# Mutating an antibody Fv against a Brix domain protein

The target was the probable Brix domain-containing ribosomal biogenesis protein of Pyrococcus abyssi.

Target sequence (residues cited without a prefix): MMLITTSHRPTRRTRSFGHDLERVFPNSLYMTRGKKTIQELLMEAYDRGYERLLIINVWKGNPLKMTFIKVHPDDWGYLGYLYLHGVKLQREMGFRGLNPIREDMPLVVTTAKRVGLDHLAFAQVFSELTTGKFVPRGDKSLLSIADKYNTDVLAVIERHPRGIVVNFYRLDVTKERAVGPLINVKIWIMEDGRRWDYKEAFGIKVKPRRKEGEAEEGARKDSH

Starting Fv (heavy chain H: and light chain L:, each numbered sequentially): VH: QVELVQSGAEVKKPGESLKISCKGSGYSFTDYWIGWVRQAPGKGLEWMGYIYPGDYDTRYSPSFQGQVTISADKSISTAYLQWSSLKASDTAMYYCARHEGEVTPAFDIWGQGTLVTVSS VL: DIALTQPASVSGSPGQSITISCTGTRSDVGGYNFVSWYQQHPGKAPKLMIYEVSNRPSGVSNRFSGSKSGNTASLTISGLQAEDEADYYCSSYTSSSTLVVFGGGTKLTVL

Here is the predicted structure of the unmutated complex.
């Protein structure tokens, strides 16, 4: 599914988050960044048959940005970015020692019941970023969706007062609750111009200079 | 069976307050968003915002943020649209509409409309 | 807020097929499958005709169909009938600060 790594010099929390994602993205691998360039990472991802490269960027010691890159030998490119309020690790949700998923199964991306349009739209966007399968929730249970699509892993888009939450279920581990990680998204941006910002969505007055001065994370983009 | 019934037409003067209502019946009121849509005379439809009566999560179009208040009382299956100080430019037909949000992400059930006329 | 472009009017004779266009951007019509179409007769509330680009709600005639290509959605009415004479609005989710946007509307006249 994807090769997962970090920016250079990640914190322990950022590495833990990368390993947690490895346990919920089927057929994915967390790889230590070291001194590798983006081009080197793209070649490794391509040689291993991954369709996506995910880079977890650090800002002031926290995993605050996820960068998704399309893997292709001649037509690679940046797909989009998630800017985070924060994350909750699997161990903080009470789960330790989960094994990566090596079986051939899709990540299903769905929503909680009774979400809004911005959550439904993000479920589609997240499925594009991850090569997941977007499945509308309706009145269906997570178990019935998982059974229909032959998977044990679902990313569930949930409402939050300050953002959009992605929460992961592994039904092979428990049917009772999410295992995590939990991702609280404050802004998402696609390279094609689609975007969402929690301040705009919730009617908070936006300060243009603040967003412009911090949104790029330019020192952490290693490609070209 | 499923319907939204709105309060009656209003004739008001600039500066007056107004609260119009939208009562849902025949379905689980707290399970669906209720949106408000404005239609000025001879003009198109404009989305104003919507509310989820289950937890009162409320969203506004930027054009209406701070100009109106959208609220609900789930105990009586009713949503509201409210102005603290009406303007002549608020003269319009106001519709409430149910939004499913998941399987049918559209306004599937509409109220009959409330005509609000604001003139000196 | 009006962000989607529709023709102001279209016309057709009974029995013909007509198409109403709805042009947006990658931030709305082009980027998502959350396009819906509404029919509004004079003095009446709008009625949902199409959702998710091409799906008909229960009770809507199969003469109404929807499609999308690039940034343009289309409503097609086949076998045009007198009672199809109405205003038609498209709507979409937008990834801007406005969660829902309508088109400007199209008046369909049946000759």
């Amino acid at each position: 599914m994807m090769l997962i790594t970090t920016s250079h010099r990640p914190t322990r929390r950022t590495r833990s988050f990368g390993h947690d994602l490895e346990r919920v993205f089927p057929n994915s691998l967390y790889m230590t960044r070291g001194k590798k360039t983006i081009q080197e990472l793209l070649m490794e991802a391509y040689d291993r048959g991954y369709e996506r490269l995910l880079i977890i960027n650090v800002w002031k010691g926290n995993p605050l940005k996820m960068t998704f890159i399309k893997v292709h030998p001649d037509d690679w490119g940046y797909l989009g970015y998630l800017y985070l309020h924060g994350v909750k690790l699997q161990r903080e949700m009470g789960f330790r020692g989960l094994n990566p998923i090596r079986e051939d199964m899709p990540l299903v991306v769905t929503t909680a019941k009774r979400v809004g349009l911005d959550h439904l739209a993000f479920a589609q966007v997240f499925s594009e970023l991850t090569t997941g399968k977007f499945v509308p929730r309706g009145d269906k249970s997570l178990l019935s969706i998982a059974d229909k699509y032959n998977t044990d892993v679902l990313a569930v888009i949930e409402r939050h007062p300050r953002g959009i939450v992605v929460n992961f279920y592994r039904l092979d581990v428990t049917k009772e609750r999410a295992v995590g990680p939990l991702i609280n998204v404050k802004i998402w941006i696609m390279e094609d111009g689609r975007r969402w910002d929690y301040k705009e969505a919730f009617g908070i007055k936006v300060k243009p200079r603040r967003k412009e001065g911090e949104a790029e994370e330019g020192a952490r983009k290693d490609s070209h | 069976q499923v319907e939204l019934v709105q309060s009656g037409a209003e004739v008001k003067k600039p500066g007056e307050s107004l609260k119009i209502s939208c009562k849902g019946s025949g379905y689980s009121f707290t399970d669906y968003w209720i949106g408000w849509v404005r239609q000025a005379p001879g003009k198109g439809l404009e989305w104003m915002g919507y509310i989820y009566p289950g937890d009162y999560d409320t969203r506004y179009s930027p054009s209406f943020q701070g100009q109106v208040t959208i609220s609900a009382d789930k105990s009586i299956s009713t949503a509201y649209l409210q102005w603290s100080s009406l303007k002549a430019s608020d003269t319009a037909m106001y519709y409430c509409a149910r939004h499913e949000g998941e399987v049918t992400p559209a306004f599937d059930i509409w109220g009959q409309g409330t005509l609000v006329t604001v003139s000196s | 807020d009006i962000a989607l472009t529709q023709p102001a009017s279209v016309s057709g004779s009974p029995g013909q097929s007509i198409t109403i266009s709805c042009t947006g951007t990658r931030s709305d019509v082009g980027g998502y499958n959350f396009v819906s179409w509404y029919q509004q007769h004079p003095g009446k509330a709008p009625k949902l005709m199409i959702y998710e680009v091409s799906n008909r709600p229960s009770g809507v005639s199969n003469r109404f169909s929807g499609s999308k290509s690039g940034n343009t959605a289309s409503l097609t009415i086949s076998g045009l009938q007198a009672e199809d004479e109405a205003d038609y609005y498209c709507s979409s989710y937008t990834s801007s600060s406005t969660l829902v946007v309508f088109g400007g509307g199209t008046k369909l006249t049946v000759l």

All structures and binding effects were computed, not measured.

## L:R26->F, L:Y32->L and L:S95->E

The starting Fv was the first template. L:R26 formed a salt bridge with D192, L:Y32 rested against A121 and R194, and L:S95 lay along R194 and R195, hydrogen-bonding to the latter's backbone.

Relative to the template, mutating all three made the predicted interaction far weaker. No reliable binding mode emerged, so the loss could not be traced to particular contacts.

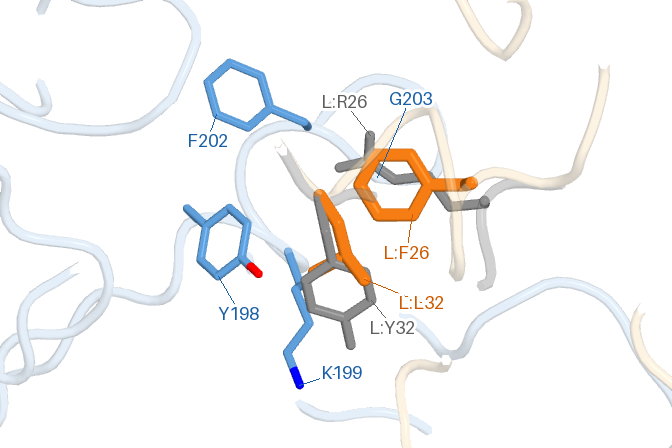
L:R26->F and L:Y32->L near Y198, K199, F202 and G203, with the old binder laid onto the new pose (old side chains gray, new ones orange, target residues blue). The close-ups each come from a single predicted structure, whose polar contacts are dashed; the discussion ignores those that don't recur across predictions.

## H:E102->L, L:F34->Y and L:L99->Y

H:E102 touched K113 and G138 and hydrogen-bonded to the R114 backbone. L:F34 met the helical residues L120 and A121, and L:L99 met D118.

The computed verdict was neutral for binding, and the template was kept. H:L102 retained only G138 and L:Y34 only L120, while L:Y99 added A201. Leucine's side chain cannot hydrogen-bond, and gains elsewhere may have offset that loss.

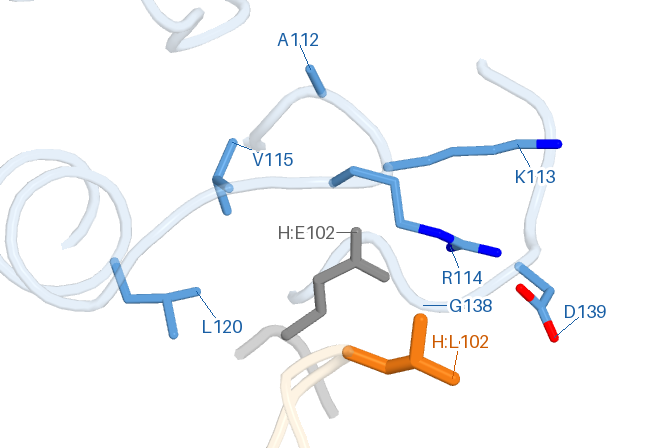
H:E102->L beside K113, R114, V115 and G138.

## H:R59->V, L:R26->H and L:S27->Q

H:R59 paired with D118 and leaned on F202, L:R26 paired with D192, and L:S27 grazed G193 and R194.

This mutant was expected to bind far less avidly than the template, and it could not be placed with confidence. Removing two salt bridges to acidic residues was a plausible cause, although neither was tested alone.

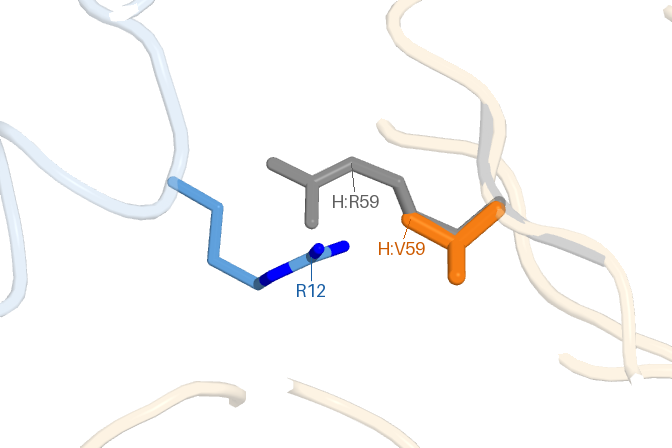
H:R59->V near R12, with the old binder superposed on the new pose.

## H:E100->S, L:S97->Y and L:L99->Y

H:E100 formed a salt bridge with R114, while L:S97 touched E200 and L:L99 touched D118.

On this prediction, the mutations left binding about the same, and none was retained. H:S100 only brushed V115, L:Y97 found no steady partner, and L:Y99 again reached A201. Either the salt bridge mattered little or the added packing compensated for it.

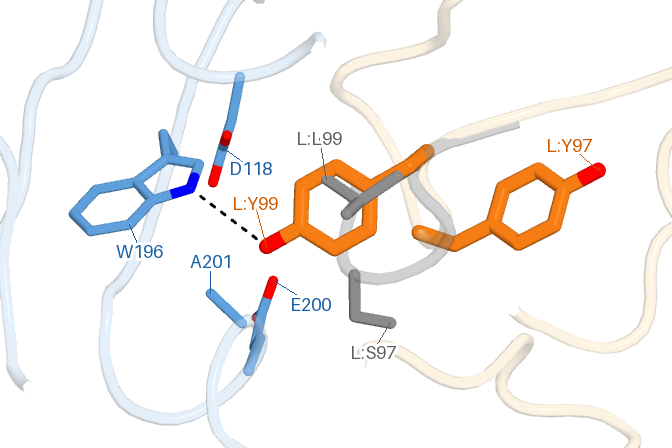
L:L99->Y and L:S97->Y with D118, W196, E200 and A201.

## H:E100->S, L:F34->Y and L:S96->H

Before mutation, H:E100 paired with R114, L:F34 sat against L120 and A121, and L:S96 just reached R195.

Relative to the template, the modelled interaction became stronger, and this mutant became the new template. L:Y34 stayed against L120 and gained a hydrogen bond to its backbone. H:S100 had no stable contact, and L:H96 merely skimmed G193 and R195. Tyrosine, which adds a hydroxyl while preserving the ring, offered the most visible explanation, but its contribution was not isolated, and the earlier L:Y34 mutant had lacked this bond.

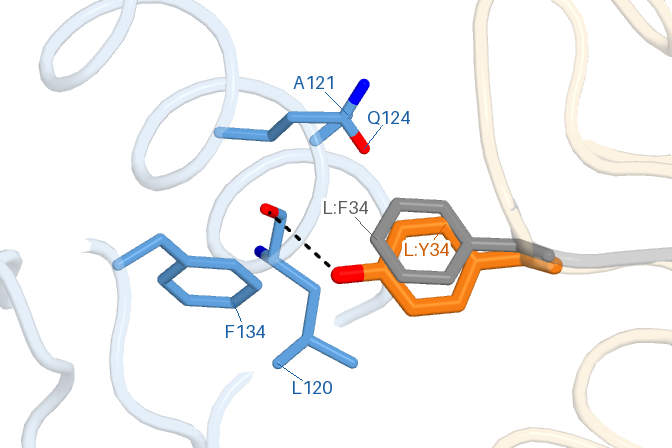
L:F34->Y among L120, A121, Q124 and F134.

## H:D31->Y, L:Y93->V and L:V100->N

H:D31 lay against R114, L:Y93 covered L117, D118 and A121, and L:V100 had marginal contact with L117.

The set was predicted to be neutral for binding and was not adopted. H:Y31 and L:N100 kept their predecessors' partners, but the smaller L:V93 held only L117, and L:Y34 lost its hydrogen bond. New contacts, including a salt bridge from L:R26 to E128, may have balanced these losses.

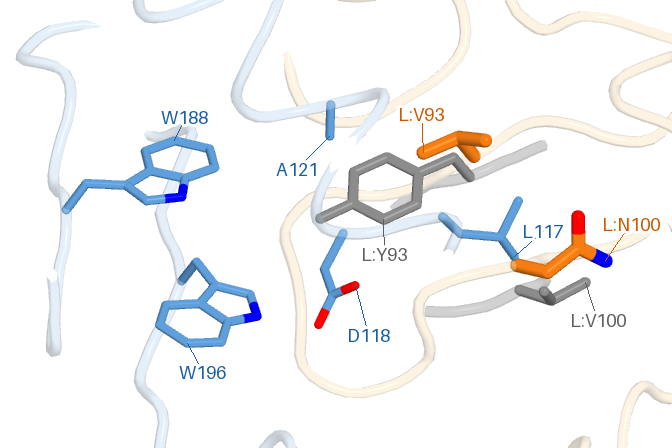
L:Y93->V and L:V100->N with L117, D118, A121, W188 and W196.

## H:E102->Q, L:H96->S and L:L99->Y

In this template, H:E102 touched K113, R114 and L120 and hydrogen-bonded to the backbones of R114 and V115. L:H96 grazed G193 and R195, and L:L99 met D118.

The mutant was expected to bind less avidly than the template. H:Q102 engaged only K113, L:S96 had no steady partner, and L:Y99 added A201 and a hydrogen bond to W196. H:Y52 also parted from R114. A looser hold on that loop or the extra bulk of L:Y99 could have been responsible.

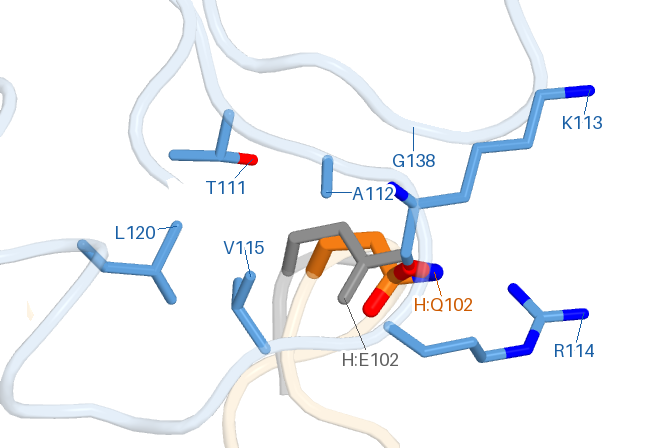
H:E102->Q beside T111 to V115, L120 and G138.

## L:S27->K and L:S95->G

L:S27 lightly touched G193 and R194, while L:S95 was packed against R194 and R195.

On this prediction, the pair made binding much weaker, and the template stood. L:K27 settled against G193, and L:G95 made a backbone-to-backbone hydrogen bond with R195. Elsewhere, H:Y52 left R114, H:E102 left K113 but gained a salt bridge with R114, and L:Y34 lost its bond to L120. Glycine may have removed packing that steadied the pose, though the mixed contact changes did not explain so large a loss.

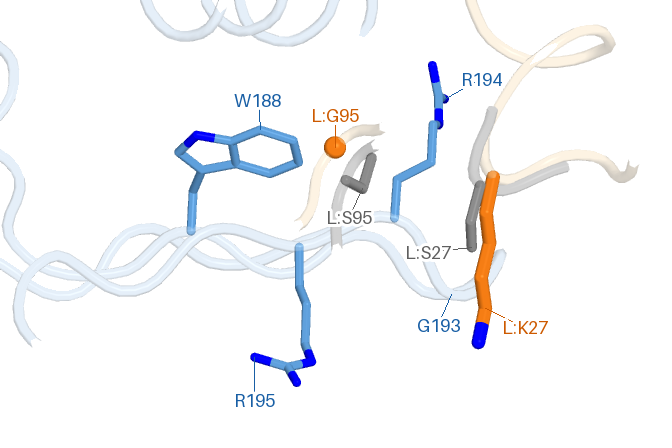
L:S95->G and L:S27->K with W188, G193, R194 and R195.

## L:T94->A, L:H96->S and L:S97->N

Within CDR-L3, L:T94 had no stable target contact, L:H96 skimmed G193 and R195, and L:S97 rested on E200.

Relative to the template, these mutations made the computed interaction stronger, and all were carried forward. L:A94 still had no partner and L:N97 kept E200. The restored L:S96, however, nestled against W196 and A201 and hydrogen-bonded to E200 and the D197 backbone, while L:S95 gave up its packing on R194 and R195. The same reversion had earlier produced no steady contact, so the neighboring mutations probably helped position the small hydroxyl side chain.

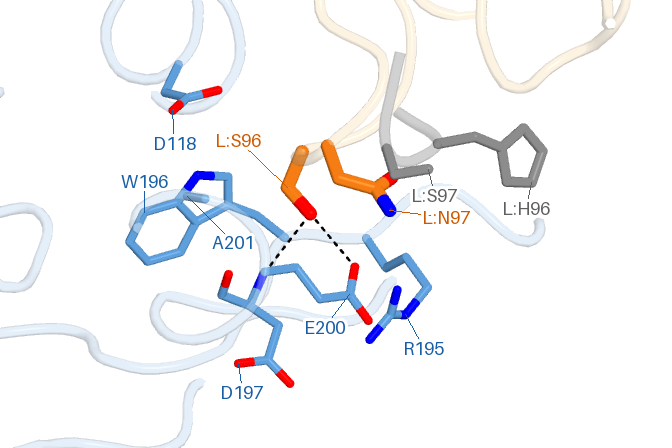
L:H96->S and L:S97->N with W196, D197, E200 and A201, the old binder overlaid on the new pose.

## L:S95->G

L:S95 now made only glancing contact with R195.

Its replacement was predicted to be neutral for binding and was not kept. L:G95 brushed D118 and R195. With its packing already gone, the serine side chain apparently had little left to contribute.

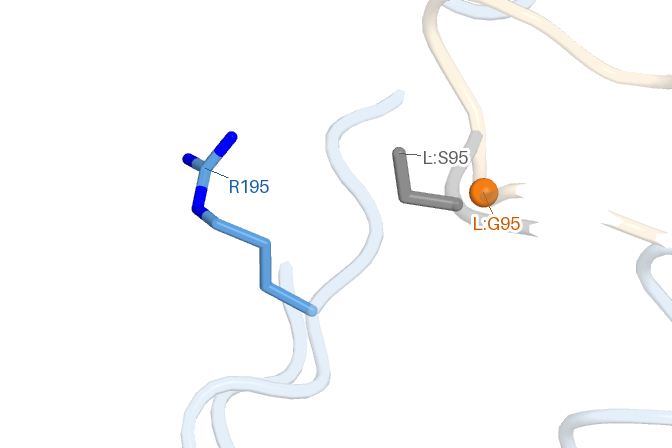
L:S95->G next to R195.

## L:S27->K and L:S95->G on the revised template

The earlier pair was applied again, with L:S27 still at the edge of G193 and R194 but L:S95 scarcely reaching R195.

This time the mutant was expected to bind more avidly than the template, and replaced it. L:K27 lay against G193, L:G95 grazed R195, and L:Y93 regained its packing with D118. Since glycine alone had been neutral, the gain pointed to lysine, at least in glycine's company. It formed no salt bridge, so its longer reach was the likelier benefit. The opposite outcomes of this pair suggested that L:S95 was dispensable only once CDR-L3 had another anchor.

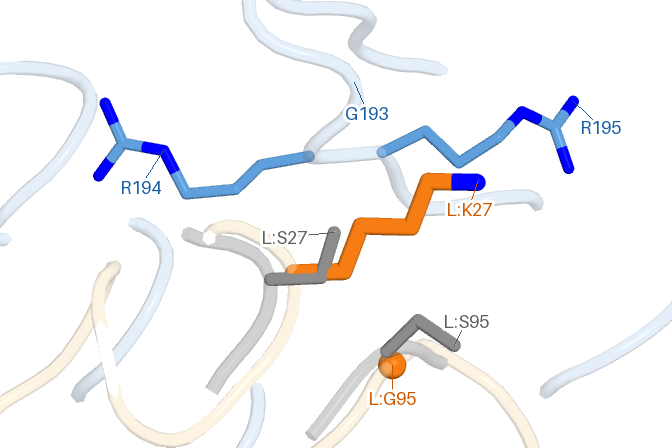
L:S27->K and L:S95->G along G193, R194 and R195.

## L:Y93->H

L:Y93 spanned L117, D118 and A121 on the target helix.

On this prediction, histidine made binding essentially no different, and tyrosine stayed. L:H93 held L117 and A121 but not D118, and a few contacts elsewhere lapsed. Together with the earlier valine mutant, this suggested that a smaller side chain sufficed if it still reached L117.

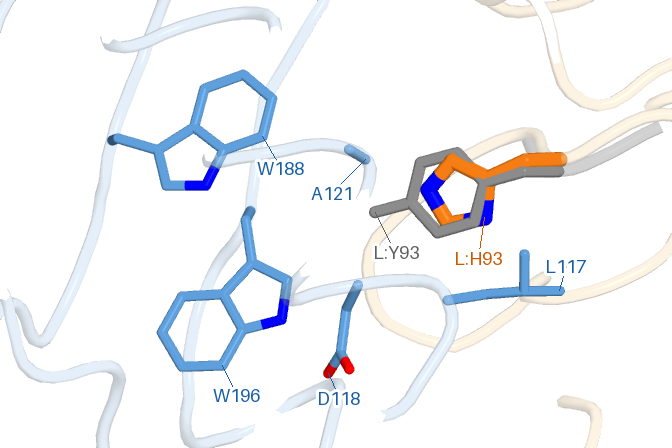
L:Y93->H facing L117, D118, A121, W188 and W196.

## H:G54->D and L:L99->Y

H:G54 had no steady contact with the target, and L:L99 rested against D118.

Relative to the template, the two mutations made the predicted interaction weaker. H:D54 found no partner, whereas L:Y99 kept D118 and added both packing and a backbone hydrogen bond with L117. These contacts did not explain the decline, and neither mutation was tested separately.

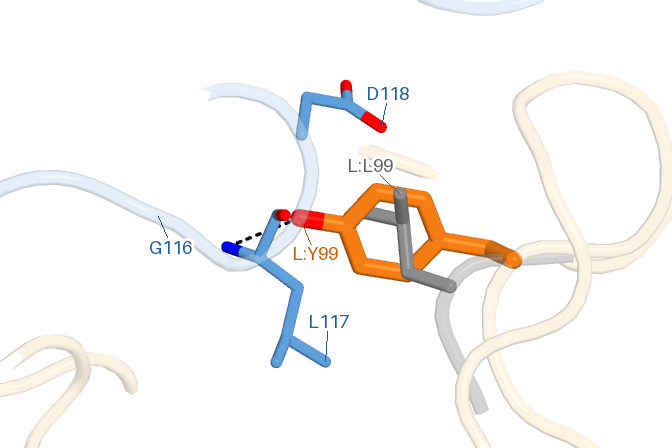
L:L99->Y beside G116, L117 and D118.

## H:G54->D and H:E102->Q

H:G54 again lacked a partner, while H:E102 touched K113 and G138 and bonded to the R114 and V115 backbones.

The computed verdict was neutral for binding, leaving the template unchanged. H:D54 just reached R114. H:Q102 hydrogen-bonded to T111 and the backbones of A112, K113 and R137, and also touched V115 and L120. An amide can both donate and accept hydrogen bonds, so glutamine may have exchanged one network for another of similar worth.

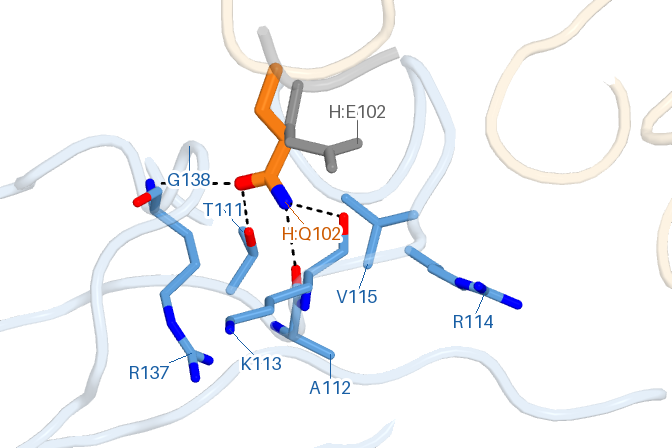
H:E102->Q with T111 to V115, R137 and G138.

## The resulting Fv and the target's preferences

The best design carried H:E100->S, L:S27->K, L:F34->Y, L:T94->A, L:S95->G and L:S97->N. It was predicted to bind far more strongly than the starting Fv, through a confidently modelled interface.

Final sequence: VH: QVELVQSGAEVKKPGESLKISCKGSGYSFTDYWIGWVRQAPGKGLEWMGYIYPGDYDTRYSPSFQGQVTISADKSISTAYLQWSSLKASDTAMYYCARHSGEVTPAFDIWGQGTLVTVSS VL: DIALTQPASVSGSPGQSITISCTGTRKDVGGYNYVSWYQQHPGKAPKLMIYEVSNRPSGVSNRFSGSKSGNTASLTISGLQAEDEADYYCSSYAGSNTLVVFGGGTKLTVL

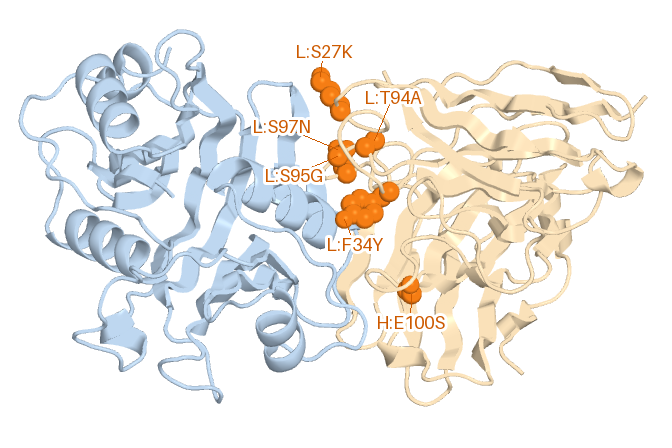
The whole final complex, with the target pale blue, the binder pale orange and side chains that differ from the start as orange spheres.

The predictions favored ring side chains against the helix beginning at L117, supplied by H:Y50, H:H99, L:Y32, L:Y34 and L:Y93, although the last tolerated smaller residues. Complementary charges accompanied this packing: H:R59 with D118, L:R26 with D192, H:D31 with R114, and the unmutated H:D55 and H:D57 with R159. H:E102 hydrogen-bonded to the R114 and V115 backbones, but its charge did not appear essential.

Along G193 to A201, the favored combination was a long side chain at L:K27 and a small hydrogen-bonding one at L:S96, flanked by L:A94, L:G95 and L:N97. The predictions argued against removing L:S95 while it still packed against the target, and against the combined mutations that stripped L:R26 along with H:R59 or L:Y32. They also gave no support to tyrosine in place of L:L99, which added contacts every time but never appeared in a mutant with better predicted binding.